Shaping a nanobody against translation elongation factor IF5A

The surface this nanobody covers is made of a helix, the loop that follows it, and a strand running into the tail of the chain. It belongs to a Rachicladosporium protein containing a translation elongation factor IF5A C-terminal domain, and the sequence used may be just one domain. Nothing here was measured: all structures and effects on binding are computed.

Target: MADEAQPVDRKRELQLSTLKDDGTLVLLNPDGSTYDDLKLPDNDTGKRIKKLYDLGHIFNVVVQTDDNGKDEVVDVVGTS

Starting nanobody: EVKLVESGGGLVQPGGSLRLSCAASGSISSFLFIGWYRQTPGKQRDLVADISSGGTLDYGDSVKGRFTISRDNTKNTVYLQMNSLKPEDTAVYYCYGDGINLEEYWGQGTQVTVSS

Modelled complex:
């Protein structure tokens, strides 16, 4: 599948630490702090995140920041 | 690099059965997920069924009870047994898998047509 064009320098990869029962994604920033402002998206990416998390697999979540500073989850990627 | 090749699609009457096969060019035993999606023109691909590396099965709601997914790791092949087929099952069926590094593998698709 072809990808949509994406803004450069506005994506970051954060490791998923915990998926809470309420759908909150607890992500790890590079400095060791947590970022838990985002919820599991209600789309194919979110279904994939939940399946990977339930499997016990370690992976990163791709967070994209729009022009207004709003973050959203757009993808998953491997850590290696 | 693993390649996935579907076979077994075709034309079948309502109420009939069809068995799809997905042959992999390499080992699928370490795939995180492997299974089937389907797509009708103008719509997004929908999950039909998959198998996790831990053996957990997942089925789309519209096919549960009628379709059965299975795999044979020694033959690097995944099967989809489709029973009680309905016209709504008409679609291109794609084999897909997620590798250990979250690489997505997609087959070229096989057409299933359920019509009298």

Numbering runs sequentially along each chain rather than by an antibody scheme. Every edit is in the nanobody, and each mutant is compared with the baseline, the best design so far. The starting design is the first baseline, and it has no reliably predicted position on the target.

What happens when CDR2 receives D50E+G54S? The mutant ranks higher and becomes the baseline. A defined complex appears, in which E50 forms a salt bridge with K51 on the target's helix and S54 grazes the target's L55. Glutamate's extra reach may help it meet the lysine, though either edit could be responsible.

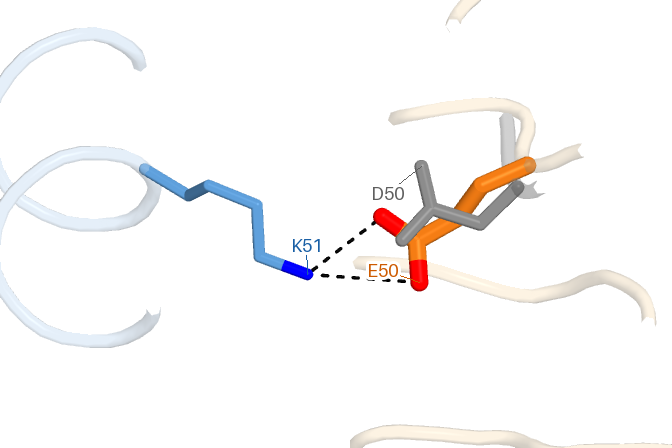
D50E beside the target's K51, with the old side chain in gray, the new one in orange and target residues in blue. Each close-up shows one of several predicted models, with close polar atoms joined by dashes; the text counts only contacts that most of the models share.

How does L32W+E50Q fare? It ranks far lower, with no dependable placement on the target. In the baseline, CDR1's L32 rests against the target's L55 and H57. Tryptophan may crowd that spot, while glutamine lacks the charge that pairs E50 with the target's K51.

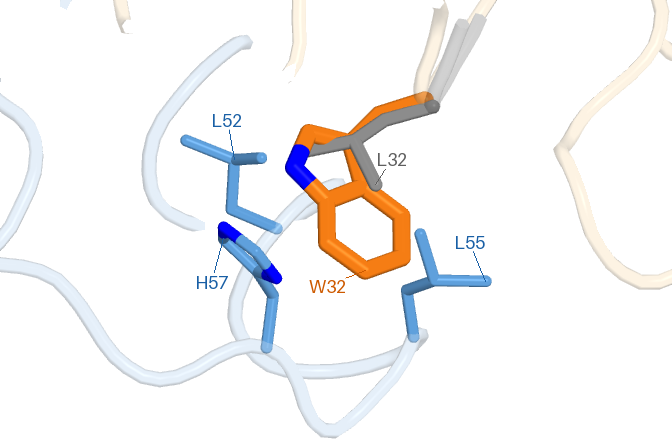
L32W overlaid on the baseline's pose, with the target's L52, L55 and H57.

What about S53L+D98N, spanning CDR2 and CDR3? The pair is predicted to diminish binding sharply, leaving the arrangement uncertain. S53 only brushes the target's L55, whereas D98 makes a salt bridge with the target's R48. Neutral asparagine cannot keep that charge pair, but the bulkier residue at 53 may matter too.

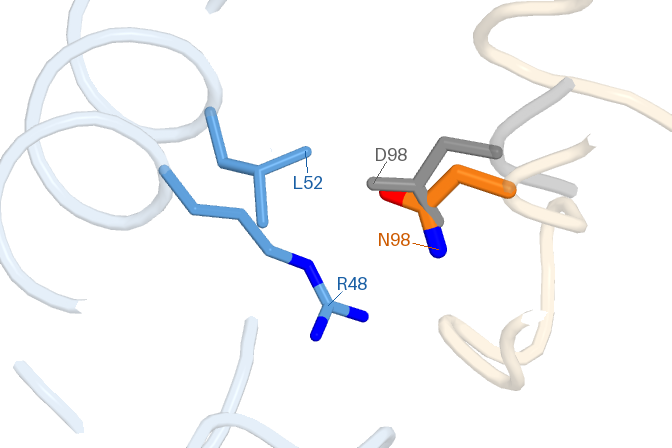
D98N near the target's R48 and L52.

Where does D98W+I100E, both in CDR3, lead? It is computed to be favorable, and both edits join the baseline. W98 trades the salt bridge for packing against the target's R48 and L52, plausibly because a broad ring suits arginine's flat tip and carbon stem. Position 100 goes from skimming the target's H57 to a backbone hydrogen bond with it. The gain comes even though the nanobody's L102 loses its backbone hydrogen bond to the target's R48 and its contact with F59.

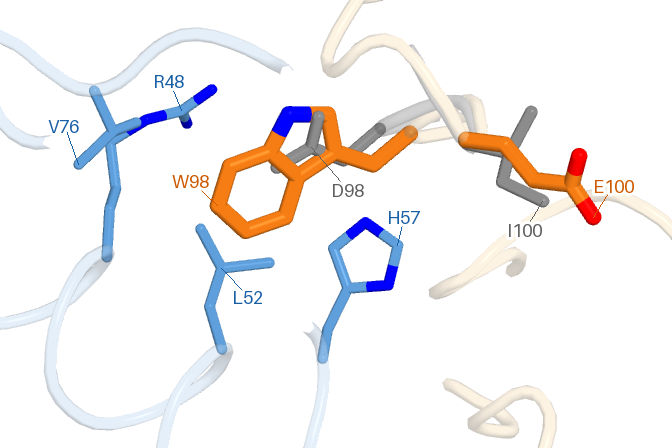
D98W+I100E with the target's R48, L52, H57 and V76.

What does L32R+F33D do in CDR1? This mutant is computed to be strongly unfavorable, and no clear binding mode remains. L32 lies against the target's L55 and H57, and F33 against K51 and L55. Charged replacements probably make poor cover for such a greasy patch.

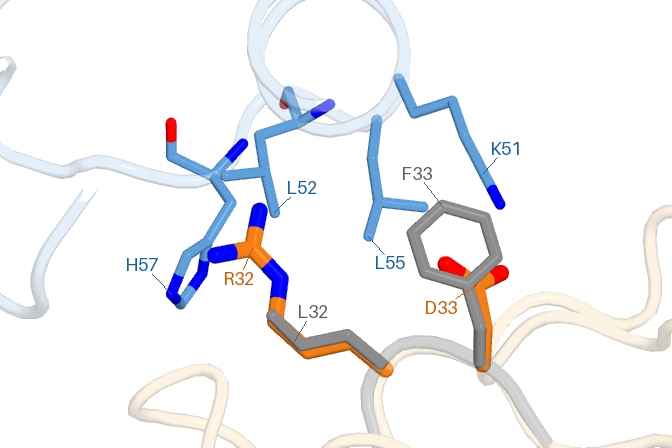
L32R+F33D superimposed on the baseline's pose, with the target's K51, L52, L55 and H57.

And if those residues trade places, as L32F+F33L? The swap ranks far lower and cannot be placed with confidence. Both side chains stay hydrophobic, so the fit around the target's L55 seems to depend on shape as well as greasiness.

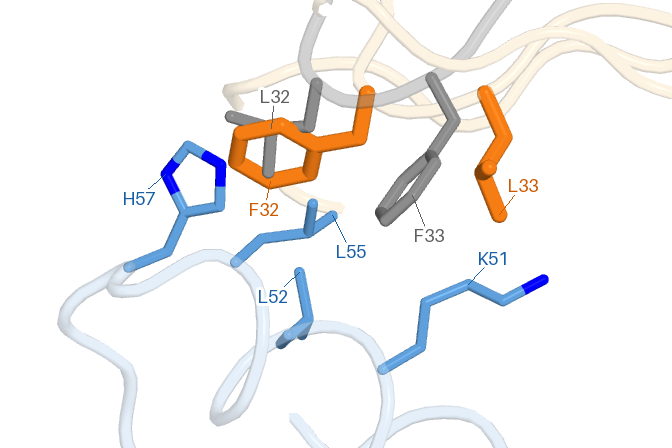
L32F+F33L beside the target's K51, L52, L55 and H57.

What comes of S53L+N101S? Predicted binding is greatly diminished, and the complex becomes ill defined. CDR3's N101 hydrogen-bonds to S80 in the target's tail, and serine may be too short to do so. S53L has now appeared in two steep drops, so it is also a suspect.

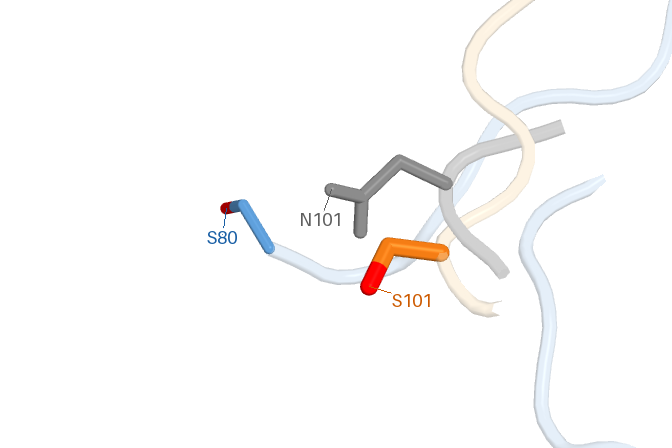
N101S near the target's S80.

How does CDR2 respond to S52G+S53G? The result is computed to be highly unfavorable, with no settled orientation. Both serines merely graze the target's L55, so contacts hardly explain the drop. Adjacent glycines may leave the loop too flexible.

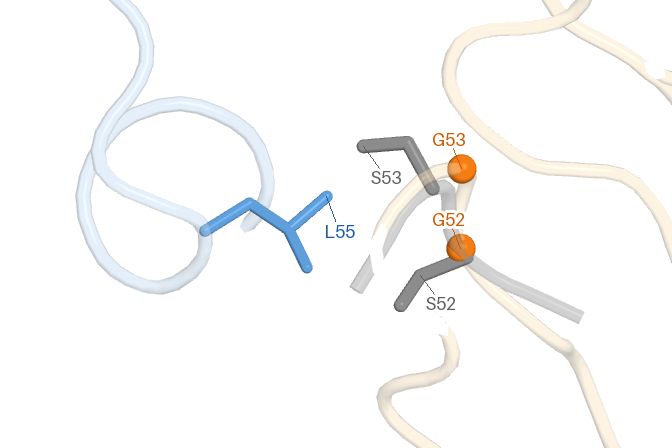
S52G+S53G next to the target's L55.

What is the effect of Y96Q+W98F in CDR3? It ranks lower, though a defined complex survives. F98 still leans on the target's R48 and L52, and the nanobody's F33 gains contact with L52. However, Q96 loses the tyrosine's light touch on R48, and E100 loses its backbone hydrogen bond to the target's H57. Smaller side chains may support the loop less well.

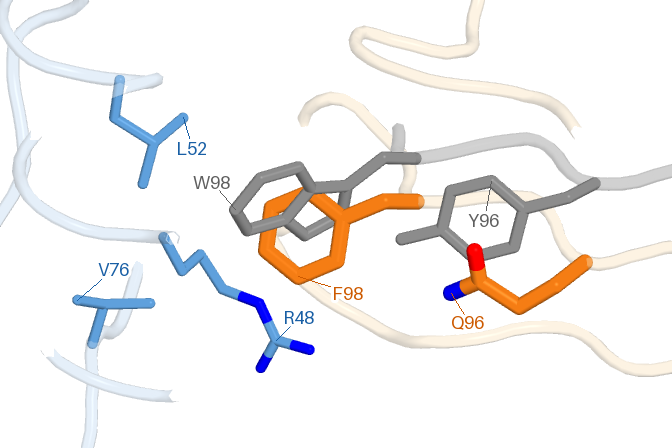
Y96Q+W98F with the target's R48, L52 and V76.

How do the close substitutions L32I+F33Y compare? They are predicted to diminish binding severely, and no trustworthy complex emerges. Isoleucine branches nearer the backbone than leucine, and tyrosine adds a hydroxyl to the ring. Either could disturb the packing around the target's L55.

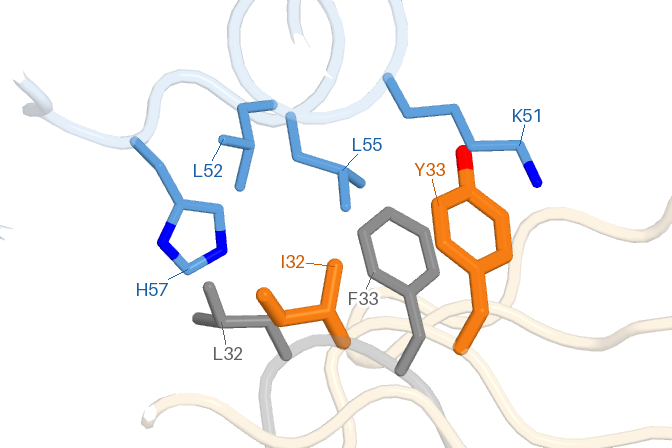
L32I+F33Y alongside the target's K51, L52, L55 and H57.

What follows from L32V+L102M? The mutant ranks far below the baseline, its position unresolved. CDR3's L102 nestles among the target's L52, V76, V77 and G78, linking helix and strand. Flexible methionine may fill that space less snugly, and valine at 32 may fall short of the target's L55 and H57.

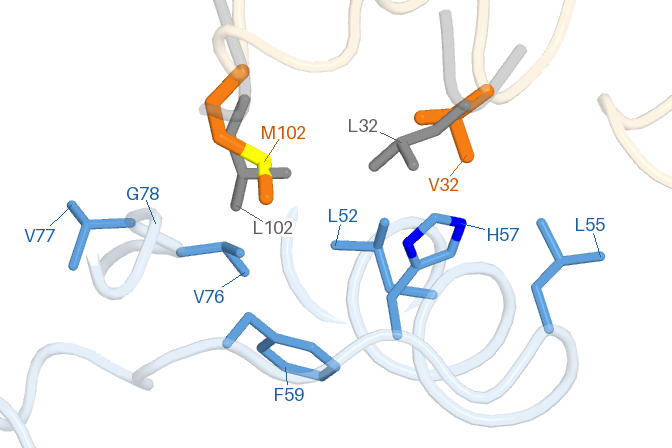
L32V+L102M with the target's L52, L55, H57, F59, V76, V77 and G78.

What if isoleucine takes two aromatic positions, in F33I+W98I? That is computed to be very unfavorable, with no convincing fit to the target. The original rings together cover R48, K51, L52 and L55 on the target's helix, a spread that compact, branched side chains probably cannot match.

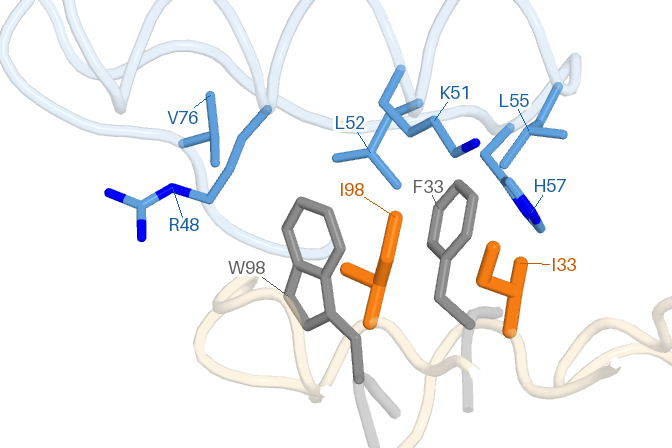
F33I+W98I with the target's R48, K51, L52, L55, H57 and V76.

Where does L32V+N101D land? It ranks much lower, and its placement is unreliable. Aspartate keeps the size of N101 but loses the amide donor, which could break the bond to the target's S80. Since L32V is present again, the blame cannot be assigned.

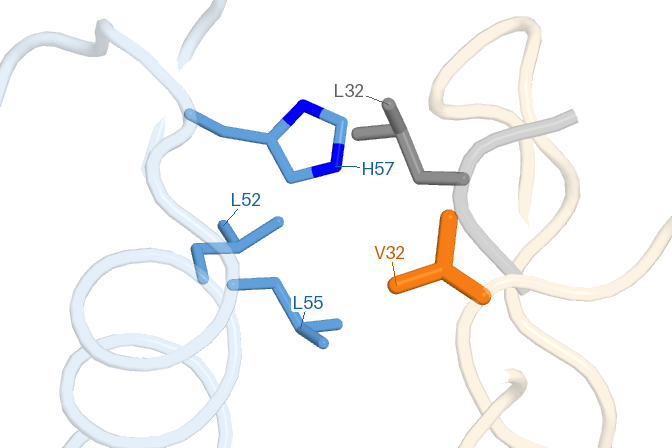
L32V near the target's L52, L55 and H57.

What happens when E50D+W98D restores two starting residues? Binding is predicted to diminish, although the complex stays defined. D50 keeps the salt bridge to the target's K51, D98 recovers the one to R48, and the nanobody's L102 regains its backbone hydrogen bond to R48. These polar contacts apparently do not make up for the lost tryptophan packing, the shorter reach at 50, or both.

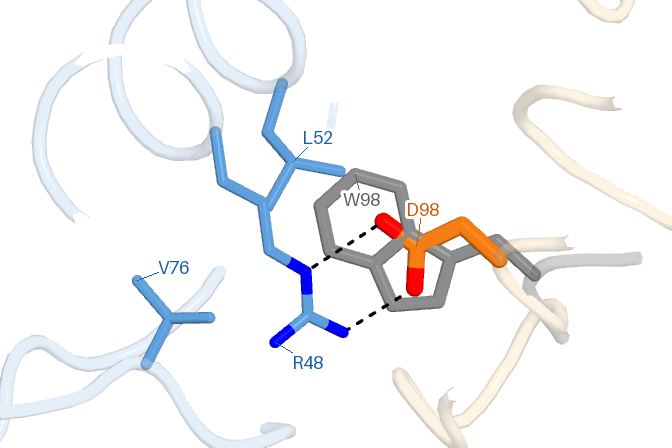
W98D beside the target's R48, L52 and V76.

How is F33L+Y96D received? It is computed to be markedly unfavorable, leaving no firm pose. Leucine offers less surface than F33 to the target's K51 and L55. Aspartate at 96 could in principle pair with the target's R48, which the tyrosine only skims, but no such benefit shows.

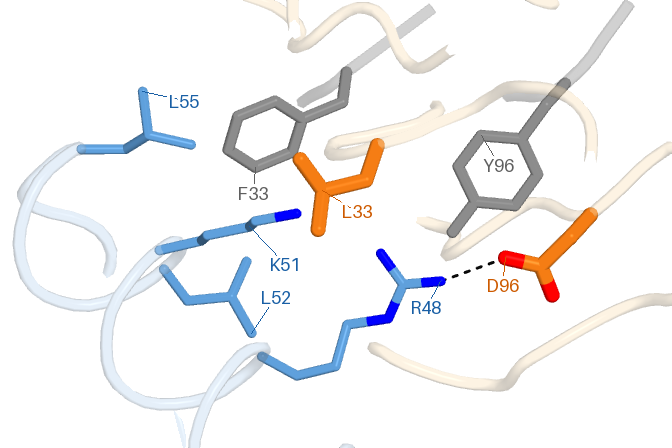
F33L+Y96D with the target's R48, K51, L52 and L55.

What does L32F+N101R bring? A large drop in predicted binding follows, and the docking is uncertain. Both replacements are bigger than the originals, so they may crowd the target's L55 and H57 on one side and S80 on the other.

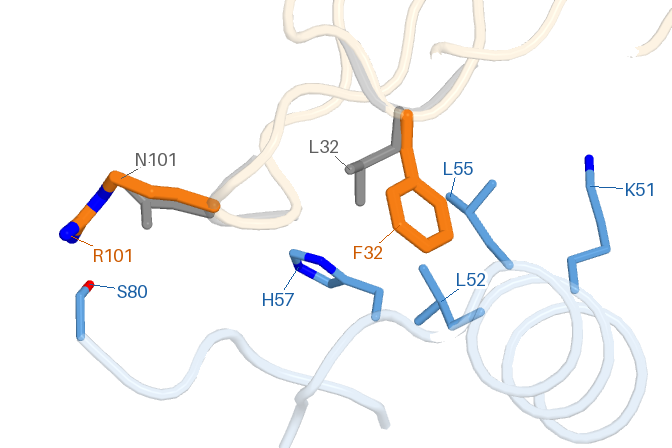
L32F+N101R laid over the baseline's pose, with the target's K51, L52, L55, H57 and S80.

How does L32R+E104F turn out? It ranks far lower, without a credible complex. Phenylalanine removes the salt bridge from CDR3's E104 to the target's R48, while arginine again puts a charge beside the target's L55. Either change could account for the result.

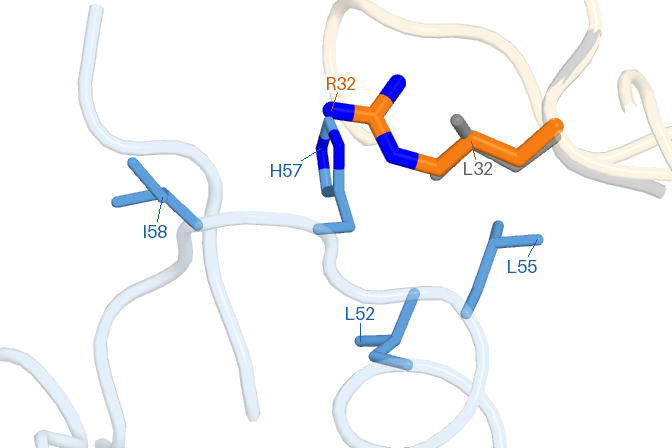
L32R overlaid on the baseline's pose, with the target's L52, L55, H57 and I58.

And what of T56K+E104R? The pair is predicted to boost binding greatly and becomes the baseline. Position 104 leaves the target's R48 for the strand, where arginine forms a salt bridge with D75 and a hydrogen bond to the backbone of V76. The nanobody's F33 gains packing against the target's R48 and L52, and framework Y37 hydrogen-bonds to R48, while L32 lets go of L55 and W98 of L52. CDR2's position 56 makes no lasting contact before or after, so E104R is the likelier cause, though it is never tested alone.

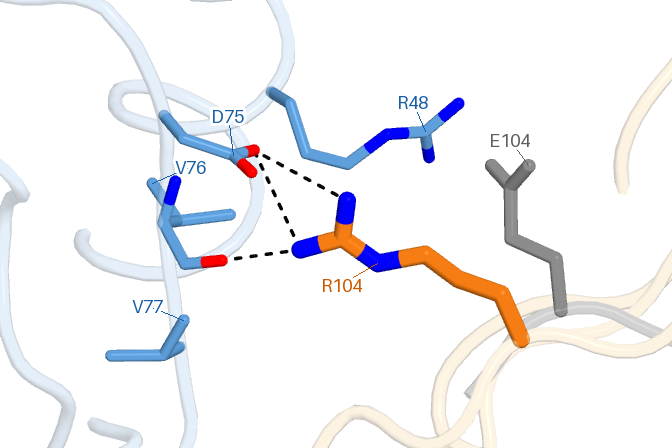
E104R with the target's R48, D75, V76 and V77.

What does W98E+R104I make of this arrangement? The mutant ranks far lower, and its binding mode is unclear. Glutamate gives up the ring that now lies against the target's R48 and V76, and isoleucine can supply neither the charge nor the hydrogen bond that R104 offers the strand.

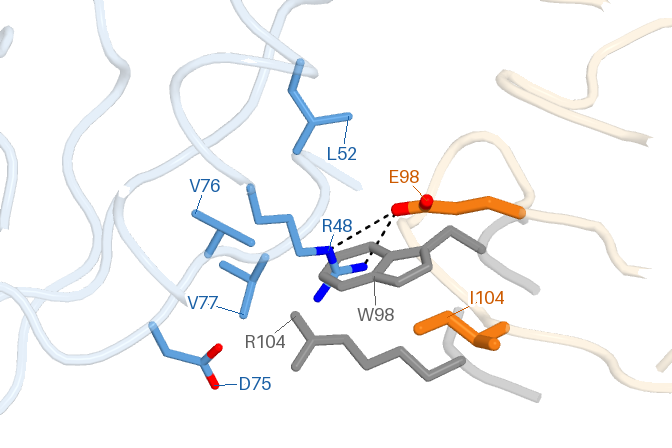
W98E+R104I with the target's R48, L52, D75, V76 and V77.

The best design overall carries D50E+G54S+T56K+D98W+I100E+E104R. It ranks far higher than the start, and its interface is predicted with moderate confidence.

Final nanobody: EVKLVESGGGLVQPGGSLRLSCAASGSISSFLFIGWYRQTPGKQRDLVAEISSSGKLDYGDSVKGRFTISRDNTKNTVYLQMNSLKPEDTAVYYCYGWGENLERYWGQGTQVTVSS

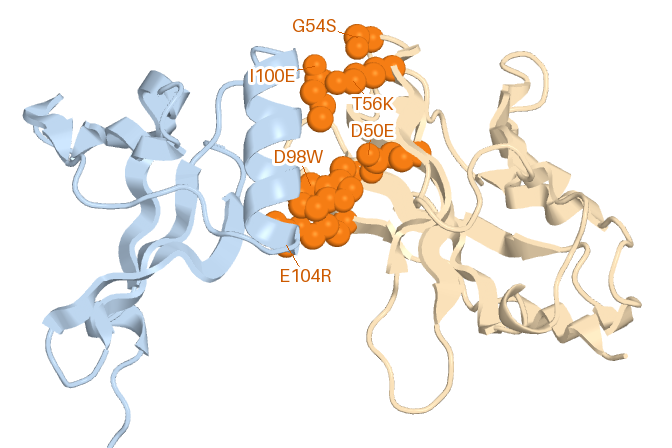
The whole final complex, with the target in pale blue, the nanobody in pale orange and side chains that differ from the start as orange spheres.

For this target, the predictions favor hydrophobic cover on the helix, bordered by matched charges. The nanobody's F33 spans the target's R48, K51, L52 and L55, L32 meets H57, W98 covers R48 and V76, and L102 fits among L52, V76, V77 and G78. These positions appear to want rings at 33 and 98 and leucines at 32 and 102.

Around that core, the predictions favor acids facing the helix: the nanobody's E50 pairs with the target's R48 and K51, and D58 with K51. Facing the strand, they favor arginine at 104 for the target's D75. Hydrogen bonds from the nanobody's Y37, E100 and N101 reach the target's R48, H57 and S80, respectively.

The changes to avoid are charges or altered shapes at 32 and 33, smaller residues at 96 and 98, replacements for N101 or L102, and leucine or paired glycines in place of the CDR2 serines at 52 and 53. Because every mutant carries two edits, these are patterns in the predictions rather than verdicts on single residues.